# Reshaping a helical minibinder against a CBS domain protein

The target, a CBS domain-containing protein from Actinomycetota (possibly just one domain of it): MVLPDDPVRSVAAFDPLTATPHDTLRELCARMTEGGCGFLLVVKPGAPAAVVTERDIVRAIGEGAEIDDVWATDVMTREVLEISADAPISEAARLMMTAGVRHLVVRDDAADTDGAGEEAGDAEGEEAAGERVGVVSIRDILEPLLETVEAALARDS

The starting binder, 63 residues long: SPQEREDNENLAYVQRLIASLKRAIPGAGGASRRLQESFARNLRIFEGIFLRFRREAEARRRQ

Predicted complex (target, then binder):
């Protein structure tokens, strides 16, 4: 049961499918289809996170893009807003509304306790000392909330 | 168009959530006041989302 005040981590995906900047639209479509997911995180060392969504691909094709000649970098959304995994789901929805975006990058750094372990050498520093990066979409928020509310309706009948 | 279809799907999901919240709020008071208040607060947020997404979908059709 997912409530609007629950943390975003409860609906976010922390193992997002990824793409490289030079994946073609054909490769992006194949990856989305095989992974059952409507977005990919574009990974490039030293660059800010970006995403490619089904909407990006549909728009590009509608504008005449050739699926073997157009790349992720040509169609991706470069500025992706971020939210803490601890933030309420309702705050993620509100941010999507106010910014006009349908996806957020989710940062989960709740395991930043590595610095408290003075028993040196137990952790390799803070590279991924519990920090995770995920993605949440508006659909990821809407579907479980709808299920929760409808289950509440069924119990009250 | 594919864009219009996705816009319509998102609006339909938000509209269903709004309708379900409206039906659930009266009964939630009998189960839990905190749950009722949570649903009422979030009803306002999702009504705002519906209006924003509808406005954007309409603007896109005019372009």
């Amino acid at each position: 049961m997912v409530l609007p005040d629950d943390p975003v981590r409860s609906v976010a995906a922390f193992d997002p499918l990824t793409a490289t900047p030079h994946d073609t639209l054909r490769e992006l479509c194949a990856r989305m289809t095989e992974g059952g997911c409507g977005f990919l995180l574009v990974v490039k060392p030293g660059a800010p996170a970006a995403v490619v969504t089904e909407r990006d691909i549909v728009r590009a094709i509608g504008e005449g893009a050739e699926i073997d000649d157009v790349w992720a970098t040509d169609v991706m959304t470069r500025e992706v807003l971020e939210i803490s995994a601890d933030a309420p789901i309702s705050e993620a929805a509100r941010l999507m509304m106010t910014a006009g975006v349908r996806h957020l990058v989710v940062r989960d750094d709740a395991a930043d306790t590595d610095g408290a372990g003075e028993e040196a050498g137990d952790a390799e520093g803070e590279e991924a000392a519990g920090e995770r990066v995920g993605v949440v979409s508006i659909r990821d928020i809407l579907e479980p909330l709808l299920e929760t509310v409808e289950a509440a309706l069924a119990r009250d009948s | 168009s594919p864009q219009e279809r996705e816009d319509n799907e998102n609006l339909a999901y938000v509209q269903r959530l709004i309708a379900s919240l409206k039906r659930a709020i009266p009964g939630a008071g009998g189960a839990s006041r905190r749950l009722q208040e949570s649903f009422a607060r979030n009803l306002r947020i999702f009504e705002g989302i519906f209006l924003r997404f509808r406005r954007e979908a309409e603007a896109r059709r005019r372009q």

The binder lays two helices against a largely helical site. The target offers a nonpolar surface running from Ala93 and Met97 through Leu142 and Leu145 to Val149 and Leu153, bordered by charged residues such as Arg102, Arg139 and Glu150.

All structures and binding outcomes here are computed by a model, not measured. Each step makes substitutions in the template, meaning the best design so far, and is compared with it.

## L17V/L21I

In the binder's first helix, Leu17 rests on target Leu145 and Leu146, and Leu21 on Val149. Can other branched side chains stand in?

The variant is predicted to bind more weakly, and the model cannot place it reliably. Valine and isoleucine branch close to the backbone, which may suit this helix less well.

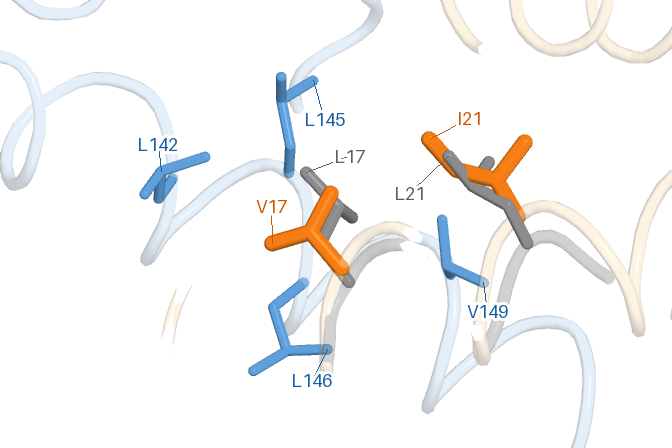
L17V/L21I near target Leu145, Leu146 and Val149, with old side chains gray, new ones orange and target residues blue. Here and below, any dashes link polar atoms that lie close in one sampled model; the discussion ignores those that don't recur across predictions.

## L21R/A24V

What if binder Leu21, against target Val149, becomes arginine while Ala24, against Leu153, grows to valine?

Predicted binding is reduced, with no dependable pose. A charge on this nonpolar patch is a plausible cost, though valine could also contribute.

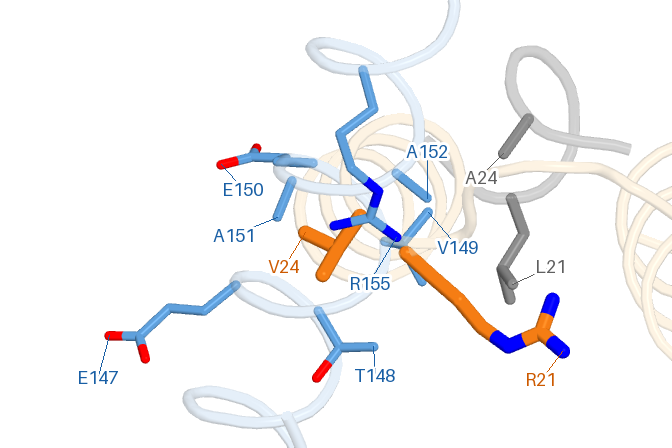
L21R/A24V laid onto the template's pose, near target Val149, Glu150 and Ala152.

## S20A/N42S

Binder Ser20 lies on target Val149, and Asn42, in the second helix, on Pro4. How do smaller side chains fare?

The design is predicted to bind more tightly and becomes the template. Both contacts persist, and binder Ile45 gains one with target Ser90. Alanine favors helices and suits a nonpolar neighbor, but either substitution could be responsible.

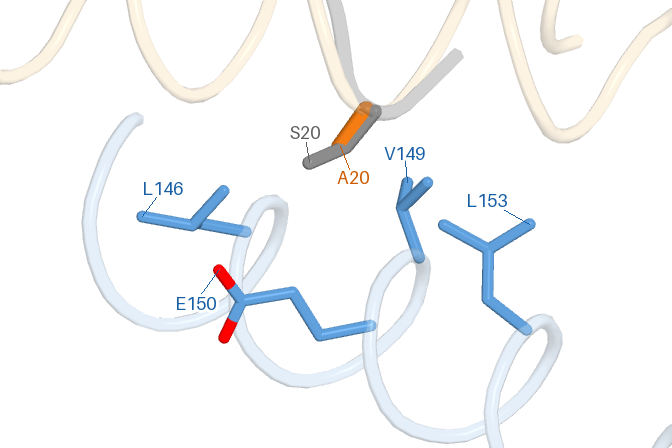
S20A beside target Leu146, Val149 and Leu153.

## S38M/G48F

Binder Ser38 grazes target Pro4 and Asp5, while Gly48 just reaches Met97. Is there room for larger residues?

By the model, this variant is far less likely to bind. Its placement is uncertain, so crowding at either position is only a guess.

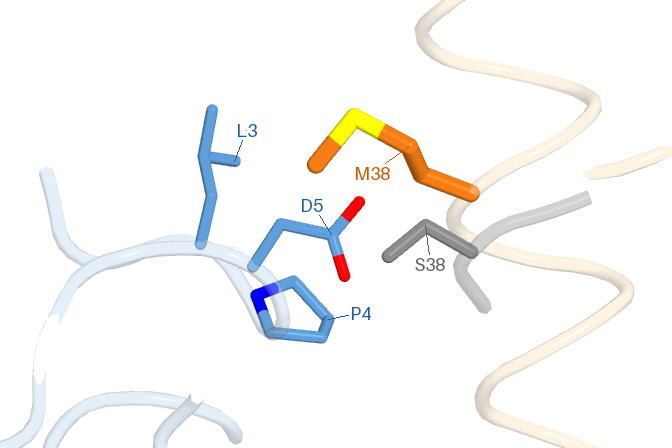
S38M near target Leu3, Pro4 and Asp5.

## A20F/F46L

Binder Ala20 touches target Val149, and Phe46 sits among Ala93, Ile141, Leu142 and Leu145. What happens when the first gains a ring and the second loses one?

The pair is predicted to be very harmful, and no convincing pose emerges. Phe20 may be too bulky, Leu46 may underfill its pocket, or both.

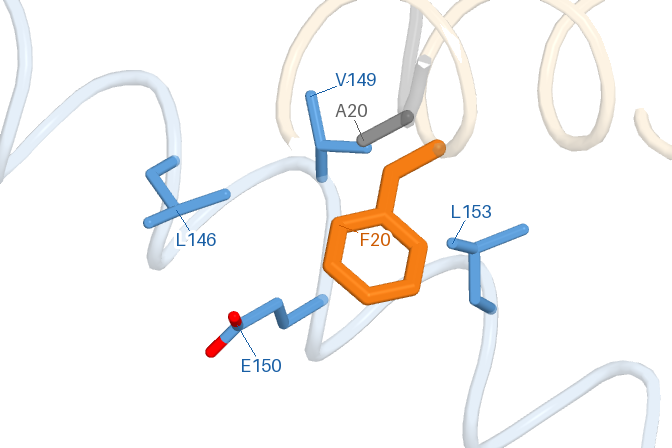
A20F beside target Leu146, Val149 and Leu153.

## L17V

What does valine do alone in place of binder Leu17, which contacts target Leu145 and Leu146?

Predicted binding is sharply reduced. Val17 touches Leu142 and Leu146, while binder Tyr13 loses target Leu142 and Phe46 loses Ala93. Leucine's longer reach probably helps seat both helices.

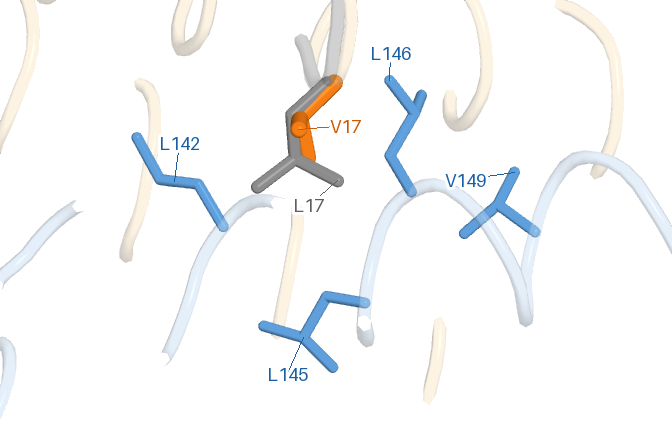
L17V among target Leu142, Leu145 and Leu146.

## L51E

Binder Leu51 has no lasting contact with the target. Does glutamate there matter?

It is predicted to be helpful and joins the template. Glu51 also stays clear of the target, although binder Gln3 now meets target Arg55. The contacts do not really explain the gain; an exposed position may simply prefer a polar residue.

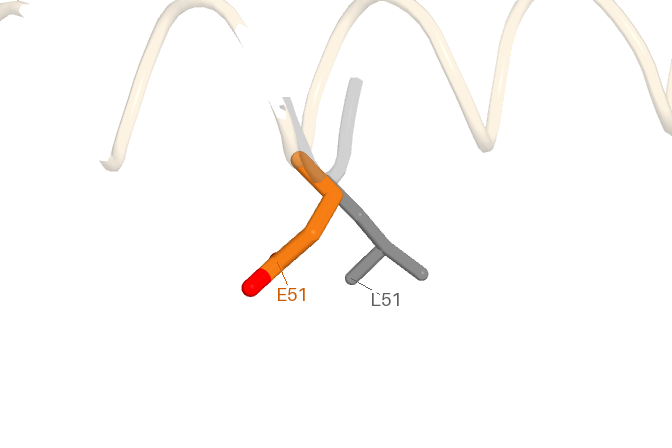
L51E, with no target residue close enough to draw.

## N10R

Binder Asn10 hydrogen-bonds to target Arg139. How does arginine compare?

The variant is predicted to bind much more weakly. Arg10 only brushes target Arg102. Binder Glu6 gains a salt bridge to Arg55, but Asp7 loses its own to Arg102. A positive charge among the target's arginines is the likely problem.

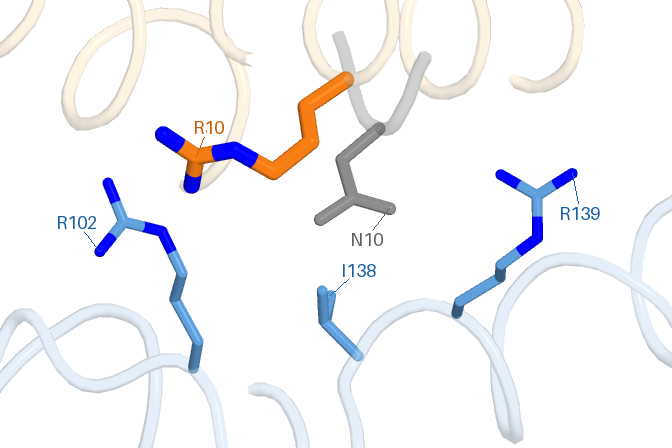
N10R near target Arg102, Ile138 and Arg139.

## E6Y/S32T

Binder Glu6 sits near a like charge, target Glu54, and Ser32 makes no regular contact. What do tyrosine and threonine bring?

Predicted binding is greatly reduced. Tyr6 lies along the target's Gly100 to Arg102 loop and hydrogen-bonds to its backbone, Thr32 remains uninvolved, and binder Arg52 loses Gly100. Tyrosine may compete for that loop in this pose, but its effect is not isolated.

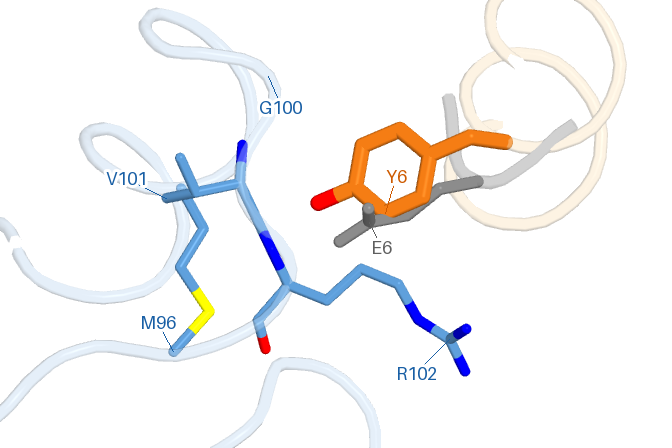
E6Y near target Gly100, Val101 and Arg102, with the old binder laid onto the new pose.

## F39L/S42M

Binder Phe39 leans on target Val149, and Ser42 only skims Pro4. What comes of shrinking one and lengthening the other?

The design is less likely to bind, by the model. Met42 reaches Pro4, Ser90 and Leu145, but Leu39 shifts to Pro4 and binder Leu21 also leaves Val149. Uncovering that valine may outweigh the added packing.

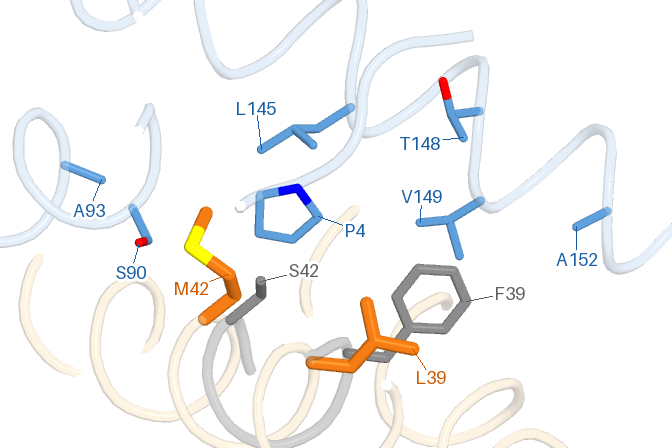
F39L/S42M near target Pro4, Ser90, Leu145 and Val149.

## N10R/F39L

What if binder Asn10, bonded to target Arg139, and Phe39, against Val149, change together?

The combination is predicted to be very harmful and yields no reliable pose. N10R alone was already costly, so leucine's share is unclear.

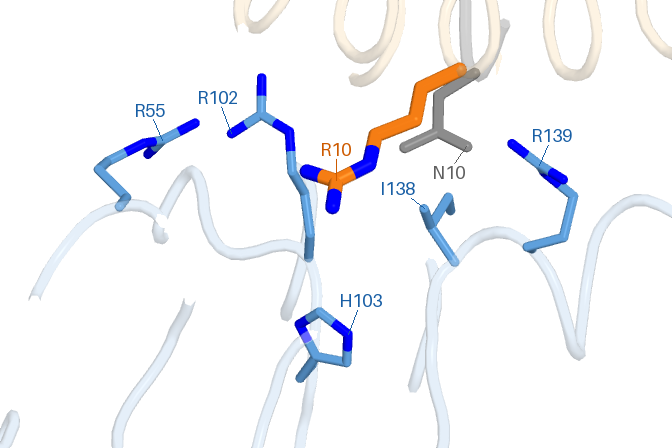
N10R laid onto the template's pose, near target Arg55, Arg102 and Arg139.

## Q36L/S42M/A57Y

Binder Gln36 and Ala57 make no consistent target contact, and Ser42 hardly reaches Pro4. What do three more hydrophobic residues do?

Predicted binding is improved, and all three enter the template. Met42 nestles against target Pro4, Ile89, Ser90 and Leu145, Tyr57 hydrogen-bonds to Arg102, and Leu36 grazes Ala152 and Asp156. The pose shifts: binder Glu6 replaces Glu9 as the partner of target Arg139, and Asn10 meets Leu142.

Methionine may pay off here because Phe39 is retained, though no substitution can take sole credit.

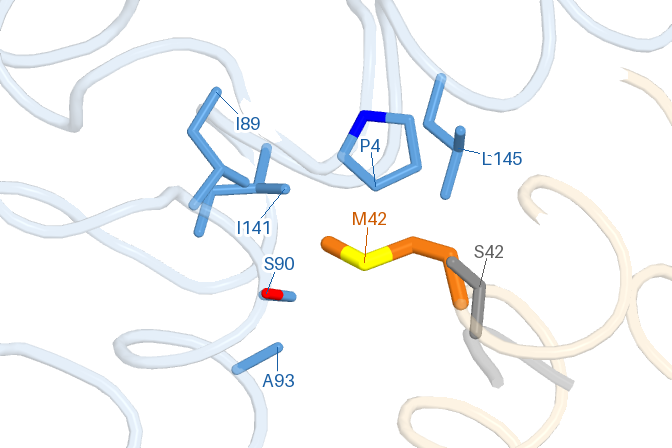
S42M among target Pro4, Ile89, Ser90 and Leu145.

## E6Y

Binder Glu6 now forms a salt bridge with target Arg139. What does tyrosine do in this setting?

Predicted binding is essentially unchanged, so the template keeps Glu6. Tyr6 lies against Arg139 and hydrogen-bonds to Glu143, perhaps compensating for the lost bridge. The earlier loss with E6Y/S32T may therefore reflect the different pose or the accompanying threonine.

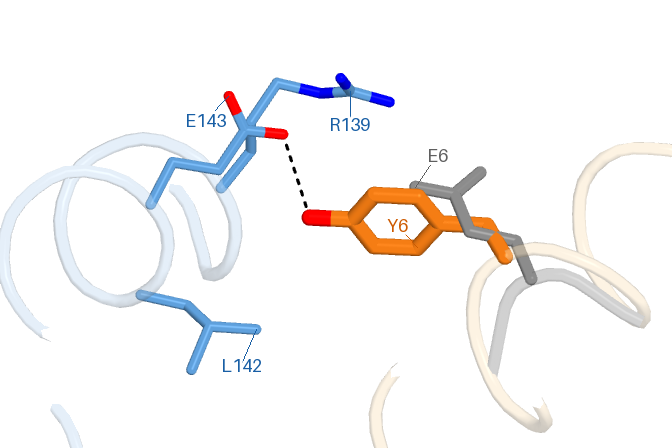
E6Y beside target Arg139, Leu142 and Glu143.

## L21F/F46A

Binder Leu21 covers target Val149 and Leu153, while Phe46 contacts Ala93, Ile138, Ile141, Leu142 and Leu145. Can the ring move from one helix to the other?

The variant is predicted to bind far more weakly. Phe21 keeps leucine's partners, but Ala46 retains only Leu142, and binder Leu43 loses Leu145 and Val149. The emptied pocket is the likelier cause, although the two effects are not separated.

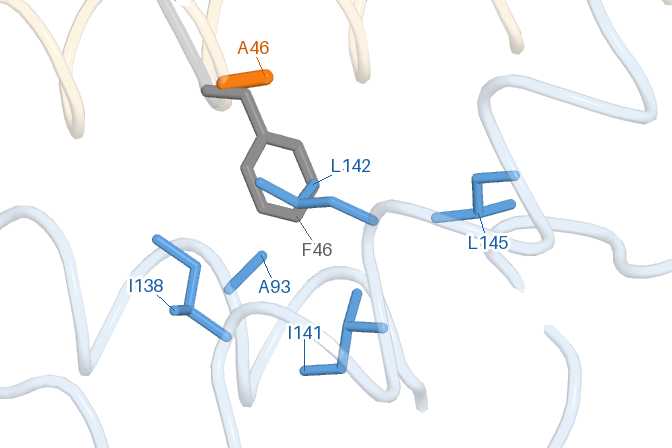
F46A among target Ala93, Ile138, Ile141, Leu142 and Leu145.

## L17A/L21A/F50W

Binder Leu17 now touches target Val149 and Glu150, Leu21 touches Val149 and Leu153, and Phe50 touches Ile138 and Leu142. How do two alanines and a larger ring perform?

By the model, binding becomes much less likely. Ala17 and Ala21 scarcely reach Leu146 and Leu153 respectively, and binder Tyr13 and Ala20 also lose contacts. Trp50 keeps phenylalanine's partners, which points toward the missing leucine bulk.

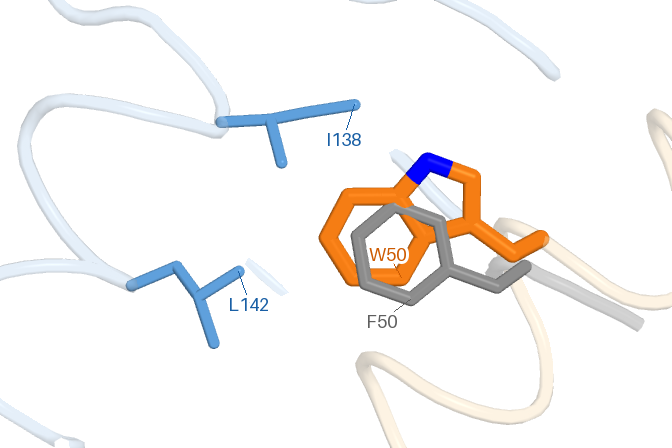
F50W against target Ile138 and Leu142.

## F53A

Binder Phe53 rests on target Arg102 and Ile138. What happens without its ring?

The substitution is predicted to be harmless but no improvement, so the template stays. Ala53 has no persistent target contact. Perhaps Phe46 and Phe50 already cover Ile138 well enough.

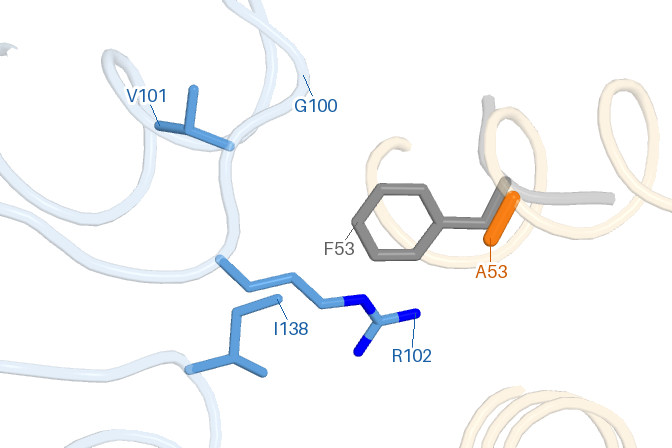
F53A near target Arg102 and Ile138.

## What this target wants

The best design comes from the Q36L/S42M/A57Y step and differs from the start by S20A/Q36L/N42M/L51E/A57Y. It is predicted to bind much more tightly than the starting binder, with a confidently modelled interface.

Its sequence: SPQEREDNENLAYVQRLIAALKRAIPGAGGASRRLLESFARMLRIFEGIFERFRREYEARRRQ

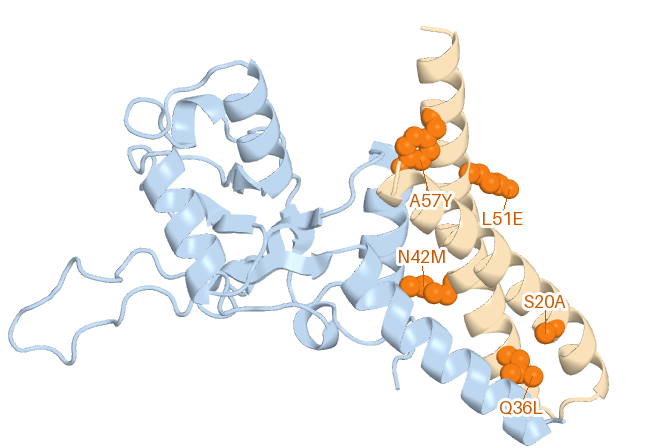
The final complex, with the target pale blue, the binder pale orange and side chains that differ from the start as orange spheres.

The predictions favor continuous nonpolar cover from Ala93 to Leu153 on the target. In the binder's first helix, that means leucine at 17, probably leucine at 21, and a small residue at 20. In the second, they favor Phe46 in the central pocket and Phe39 over Val149, with Met42, Leu43, Ile45, Ile49 and Phe50 packing around them. Most of these were changed only in combination or not at all; Leu17 has the most direct support.

At the rim, the favored design meets target Arg139 and Arg102 with acidic or hydrogen-bonding side chains: Glu6, Asp7 and Tyr57. Binder position 6 also accepts tyrosine in the final pose, position 53 tolerates alanine, and position 51, away from the target, prefers glutamate to leucine.

The predictions argue against arginine at binder position 10 and valine at 17. With less certainty, they also disfavor shrinking Phe39 or Phe46, putting a charge at 21, and adding bulk at 20, 38 or 48.